# Mutating a minibinder against pyridoxamine 5'-phosphate oxidase

The target was pyridoxamine 5'-phosphate oxidase: MLNDLFTETWKELECGAREENHPFNICSLATFETPTQIKQRFVNLRKVTKKKSLLFYTDIRSSKIEHLRANPAASVVFYNHLLHLQLFLRGKIKLHTDDELWEDHRLKVDGRSINDYNTKYPPGKKIKNPLEVKRTNDLNFAVLELVPDGIEYLKLRAEPNRLRALFEKKDEEWEKTFLIP

The starting minibinder was: SDDRREQLIQFAEMMLPIVREDNRRDPNSRNRDLERELERLLRELRSGSGSIDDLAERLWRLMKRAASDS

Backbone model:
Amino acid sequence: MLNDLFTETWKELECGAREENHPFNICSLATFETPTQIKQRFVNLRKVTKKKSLLFYTDIRSSKIEHLRANPAASVVFYNHLLHLQLFLRGKIKLHTDDELWEDHRLKVDGRSINDYNTKYPPGKKIKNPLEVKRTNDLNFAVLELVPDGIEYLKLRAEPNRLRALFEKKDEEWEKTFLIP
Amino acid sequence: SDDRREQLIQFAEMMLPIVREDNRRDPNSRNRDLERELERLLRELRSGSGSIDDLAERLWRLMKRAASDS
């Protein structure tokens, strides 16, 4: 049963990333605005990676970027109103602004820029002067990668009334435990 | 049921300060309307009236609007 809940969790997250109208396409992302203050905002889930991380897109000038540079700790909460399912994920966010992952996702969003320059995209062998790149809108694009280390699963049922579980990542393994609802 | 209605209330209550802060920092008709609609939804949830399915769908649409503003 715990393995089924873990499978459901990742299946629903993957659907949320693929389907704009899936309830898990949207979540609240919490970051540290200051050492003692949390700020939240709604963001769109763009991809679930094979390594079970979550990708979000953002403008590099946004306040959440400055928060995450100072403290990469973050959490997200998802709600599926059709399944009555809540997911709380905690972990750390890796910022991607000029690496291969960033480039791959930028290309999916900005196909016109590639066509305009007829550029080569072998990563790591581009311009020697990064100031020349700062003039495009792709310099404002960033990918946030949440690498979760803990997941809390809460589902409301008719009877018994609640199903609650905790998934914790230890090394490359997930430990799974029922919680008292 | 009480459990489902309470879950929706908790999510609406979590969402409300987010929407209020957005409206405070960037006042405009869209942010004001979103805040007003969420406040009305929360009142309907707390009153015990209305269809739970309809209220849940309205909450989802408000969350979707809040995200698309970024």

Every structure and every change in binding described here was computed, not measured in the lab.

## Helix 1 and the target's strands

The first mutant combined D3→E, F11→Y and K64→A. In the starting binder, D3 formed a salt bridge with target R162, F11 lay against target V77, Y79 and Q86, and K64 hydrogen-bonded to target N21 while touching I26.

The predicted effect on binding was unfavorable, so the starting design remained the template, the best design so far. E3 kept the salt bridge and Y11 added a hydrogen bond to target Q86, but A64 gave up the one to N21. That loss or the cost of burying a hydroxyl may have mattered, though neither was tested alone.

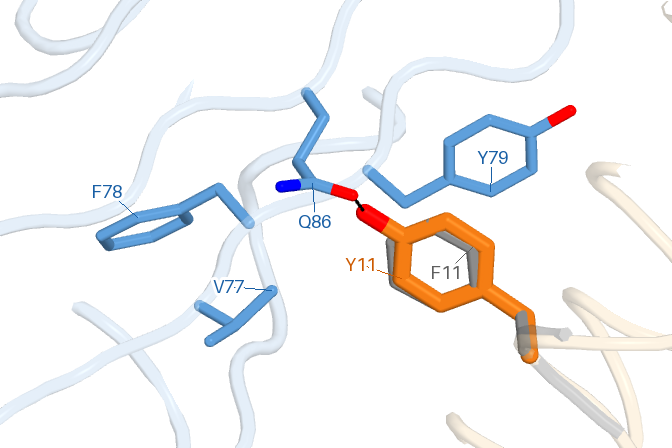
F11→Y beside target V77, Y79 and Q86, with the old side chain in gray, the new one in orange and target residues in blue. Only one of the repeated predictions is pictured each time, with dashes for its possible hydrogen bonds; the text counts only contacts that most of the models share.

Q7→F replaced a glutamine that hydrogen-bonded to target Y79 and rested against L156. This mutant showed reduced predicted binding. The ring reached target Y79, Q86, L154 and L156, but the hydrogen bond disappeared and binder F11 lost touch with Q86. The added bulk may have intruded on its neighbor.

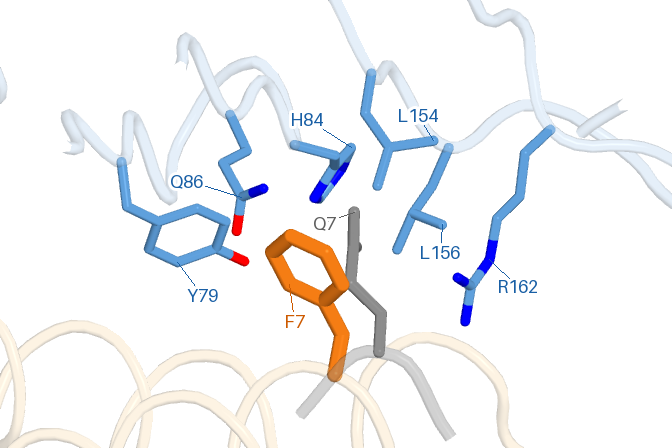
Q7→F among target Y79, Q86, L154 and L156.

## Helix 3, its loop and the contacts of F11

E57→K, K64→R and A66→N came together. Binder E57 had hydrogen-bonded to target H81 and binder K64 to target N21, while A66 sat against target F42. Relative to the template, the computed outcome was a large loss. K57 only grazed target H81, R64 bonded to target N25, and N66 stayed on F42. Reversing the charge at position 57 and losing its hydrogen bond was one plausible cause, inseparable from the other changes.

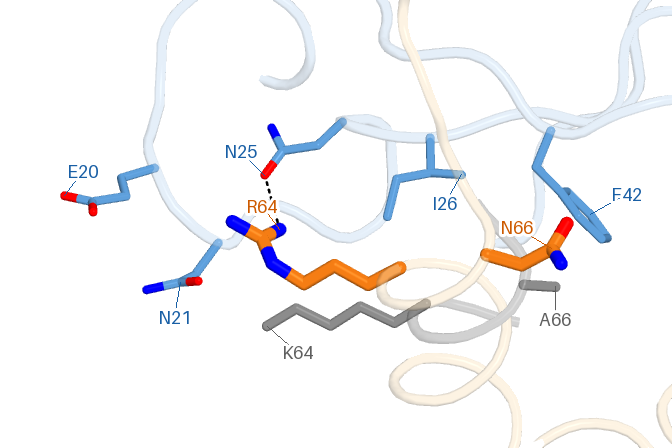
K64→R and A66→N near target N21, N25, I26 and F42.

The next mutant carried F11→W, E57→L and A67→Y. These altered the ring lying on target V77, Y79 and Q86, the partner of target H81, and a loop alanine touching target I26 and F42. The modelled association was far weaker than the template's. The binder could not be placed reliably, leaving no contacts to interpret, though two larger aromatics could have crowded the interface.

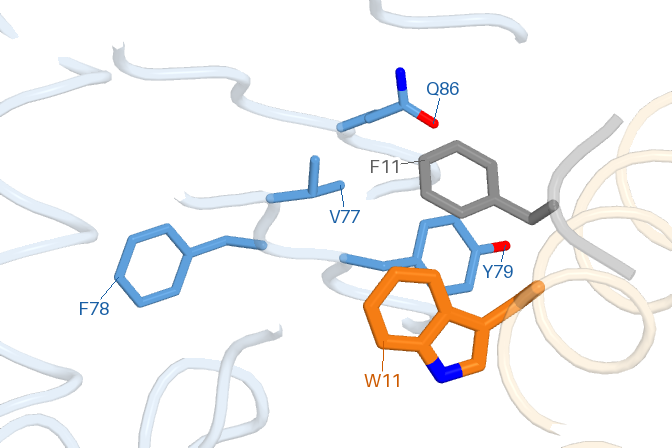
F11→W with target V77, Y79 and Q86.

A67→M changed only that alanine beside target I26 and F42. With methionine in place, the binder was predicted to hold the target more loosely. M67 additionally reached target V43, and binder I18 gained target R41, but F11 lost target Q86 and M14 lost target V77. A longer side chain in the loop may have disturbed the seating of helix 1.

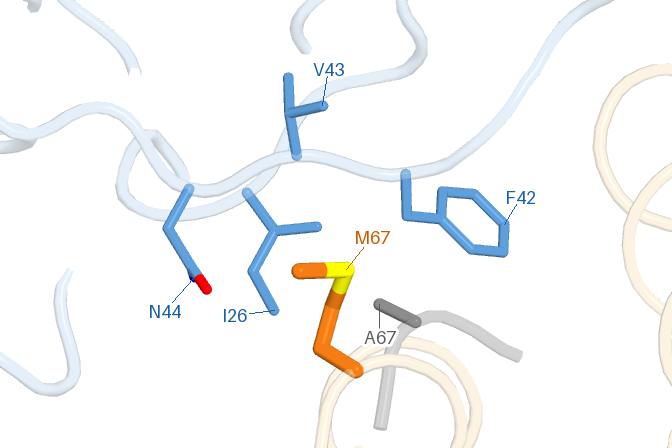
A67→M beside target I26, F42, V43 and N44.

## Around target Y79 and H81

L8→I swapped a leucine resting on target Y79 for its isomer. The predicted effect on binding was favorable, and this mutant became the template. I8 still touched Y79, and farther along the helix I18 picked up target R41. Branching closer to the backbone may have adjusted the helix's fit, but the R41 contact had also appeared with A67→M, so the contacts did not fully explain the gain.

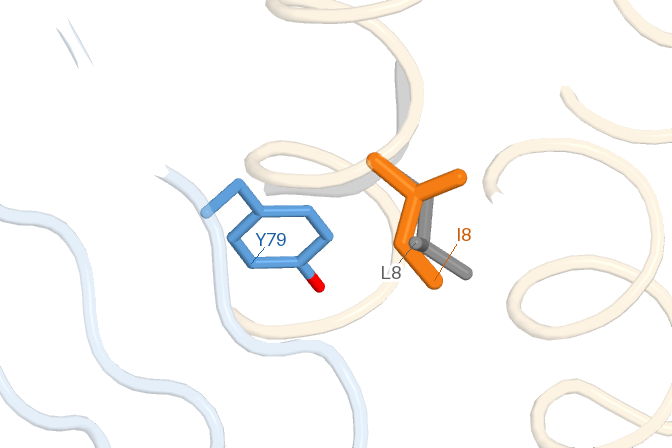
L8→I next to target Y79.

Q7→F was then made on the I8 template, again replacing the glutamine that bonded to target Y79 and touched L156. The mutant showed greatly reduced binding in the prediction. F7 made the same contacts as before, with no hydrogen bond, and binder I18 lost target R41. Broader contact apparently could not replace a polar interaction here.

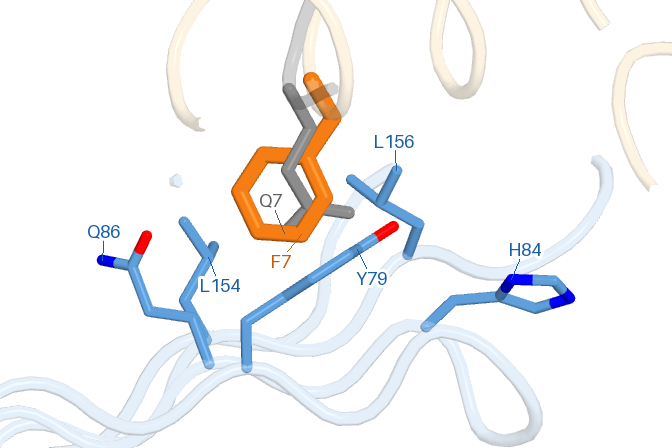
Q7→F with target Y79, H84, Q86, L154 and L156.

L59→V shortened a helix 3 residue that only brushed target Y79. Against the template, the computed result was a large loss. V59 made no consistent contact with the target, a change too small to explain the outcome. Leucine may have supported the binder's own fold, since valine is smaller and less suited to helices.

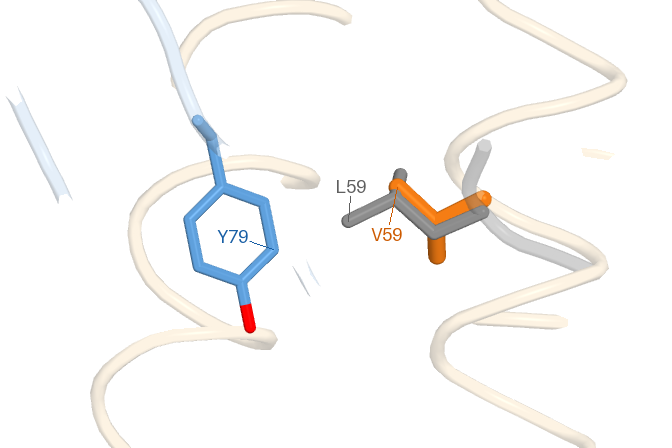
L59→V and target Y79.

A56→V enlarged an alanine nestled against target H81. Binding was expected to be far weaker than with the template, and no dependable bound arrangement emerged. Valine's two extra methyl groups probably needed more room than this spot offered.

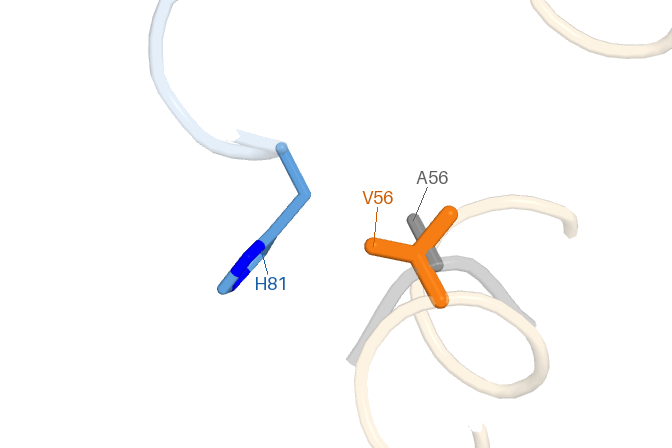
A56→V beside target H81.

## Along the face of helix 1

M14→Q replaced a methionine lying across target S28, F42 and V77. Carrying glutamine, the binder was predicted to bind much more loosely. Q14 had no lasting target contact, and new salt bridges from binder D22 and R25 to target K39 and E33 did not compensate. Although similar to methionine in length, glutamine ends in a polar amide that likely suited this largely greasy patch poorly.

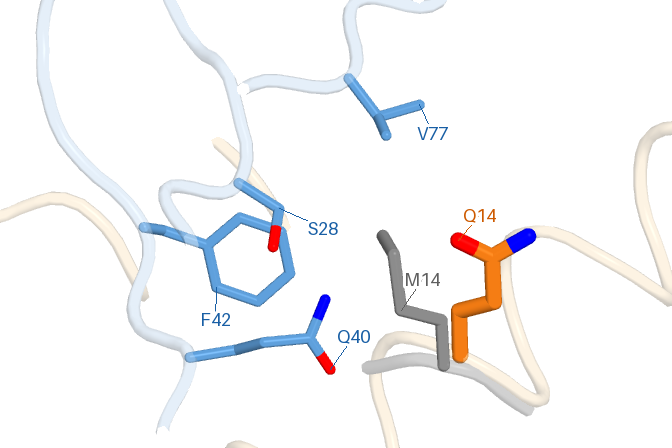
M14→Q among target S28, Q40, F42 and V77.

D3→E, Q7→K and I8→Q were introduced together. In the template, D3 paired with target R162, Q7 bonded to target Y79 and touched L156, and I8 leaned on Y79. The modelled outcome was a gain, and all three mutations entered the template.

E3 preserved the salt bridge. K7 lay along target Y79 and L156 and hydrogen-bonded to Q86, while Q8 only skimmed Y79 and H81. Elsewhere, binder W60 gained target I26 and A66 left target F42. Lysine's flexible carbon chain and polar tip may have matched this mixed surface, but no single mutation could be credited.

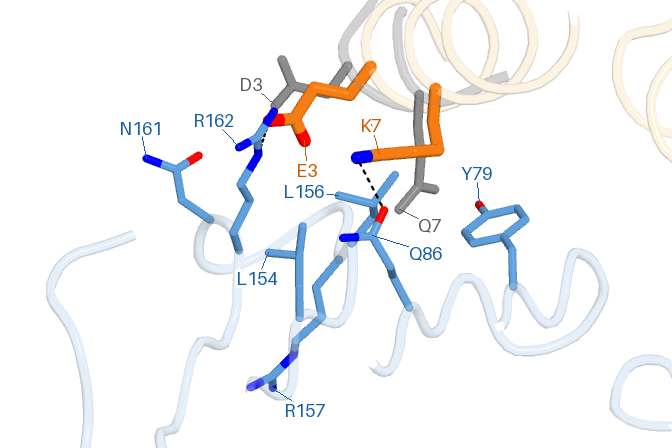
Q7→K and D3→E with target Y79, Q86, L156 and R162.

## The target's P23 loop and Q86 strand

W60→A removed a tryptophan that touched target N21, P23, I26 and H81 and hydrogen-bonded to the backbone of P23. The predicted effect was strongly unfavorable, and the binder's position on the target became uncertain. The indole had spanned two target loops, a job that a methyl group presumably could not do.

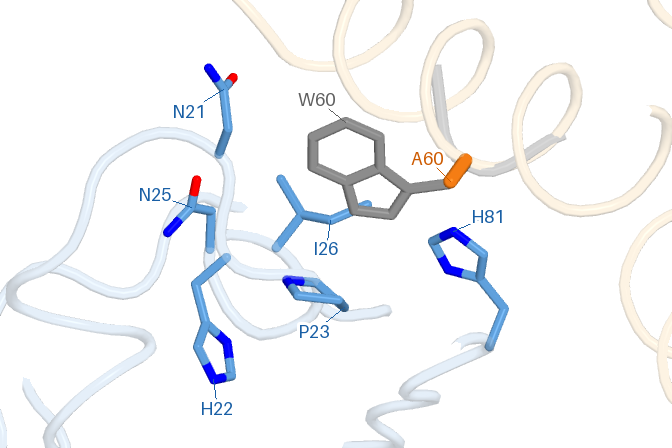
W60→A, laid onto the earlier design's pose, with target N21, P23, I26 and H81.

K7→F exchanged the lysine that lay on target Y79 and L156 and bonded to Q86. This mutant showed sharply reduced computed binding. F7 touched those residues and target L154 but offered no hydrogen bond. Binder Q8 gained one to target Y79, yet F11 lost target V77 and Q86, and M14 lost target Q40. As on the earlier templates, the ring seemed to make its contacts at the expense of others along the helix.

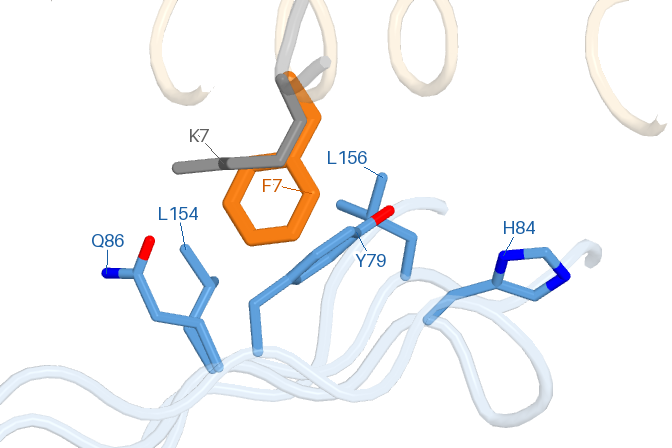
K7→F among target Y79, Q86, L154 and L156.

## The binder's tail and the H81 contact

D69→E lengthened a tail aspartate by one methylene. D69 had a hydrogen bond to target N44, a salt bridge with R46, contact with Y57 and a backbone-to-backbone hydrogen bond with D59. Compared with the template, the predicted result was a large loss. No trustworthy placement of the binder was found. Because the charge was unchanged, this network probably depended on aspartate's shorter reach.

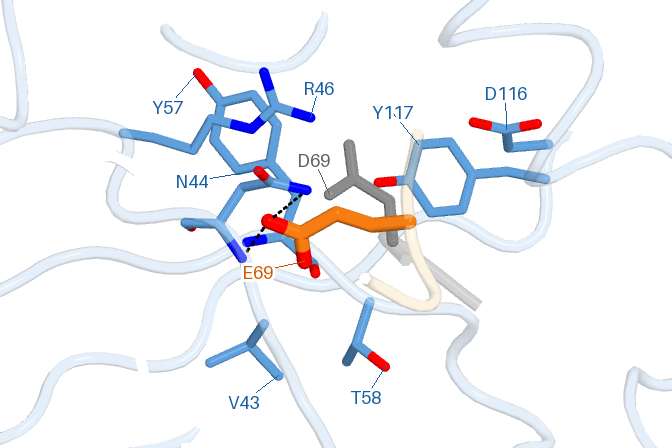
D69→E near target N44, R46, Y57 and T58.

A56→S added a hydroxyl to the alanine against target H81. Modelled binding was about as strong as in the template, which was kept. S56 still touched H81, and binder Q8 settled against target Y79. Together with the valine mutant, this suggested that small size mattered more here than polarity.

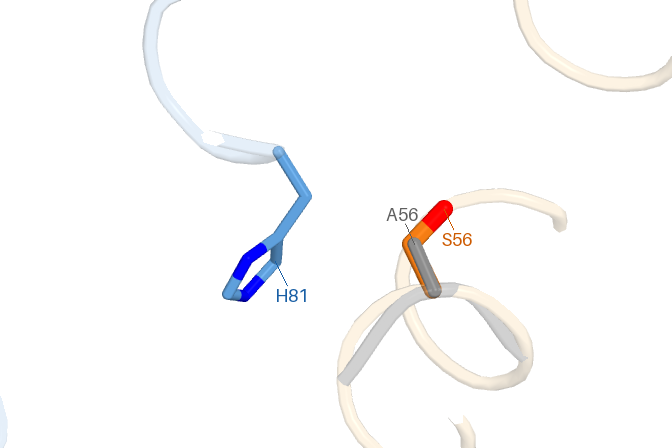
A56→S beside target H81.

## What the target wants from a binder

The best design carried D3→E, Q7→K and L8→Q, the last by way of isoleucine, and was predicted to bind far better than the starting design.

Its sequence was: SDERREKQIQFAEMMLPIVREDNRRDPNSRNRDLERELERLLRELRSGSGSIDDLAERLWRLMKRAASDS

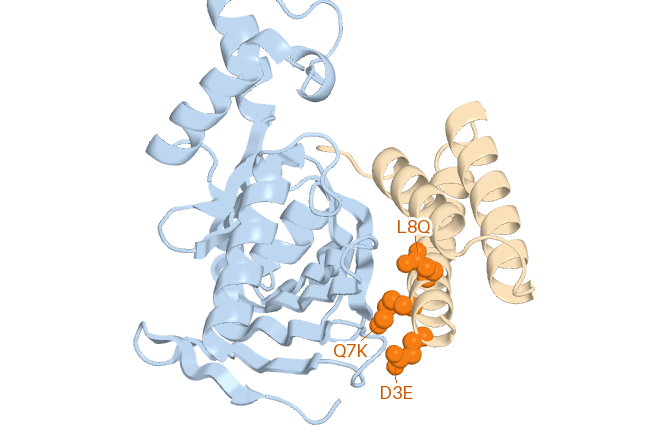
The final complex, with the target in pale blue, the binder in pale orange and side chains that differ from the start as orange spheres.

On helix 1, the predictions favored a hydrophobic middle, with F11 on target V77 and Y79, and M14, M15 and I18 around target F42. Nearer the N terminus, they favored an acid at position 3 facing target R162 and a flexible hydrogen-bonding side chain at position 7. Position 8 was more permissive, with isoleucine and glutamine each appearing in an improved design.

On helix 3 and the tail, they favored tryptophan at 60, leucine at 59, aspartate at 69 and small residues at 56 and 67. Binder E57 and K64 ended with hydrogen bonds to target H81 and N25, though neither was mutated alone.

The predictions argued against phenylalanine at 7, a polar amide at 14, valine at 56 or 59, alanine at 60, bulk at 67 and a longer acid at 69. A side chain that touched more of the target often cost contacts elsewhere, so each mutation had to be judged across the whole interface.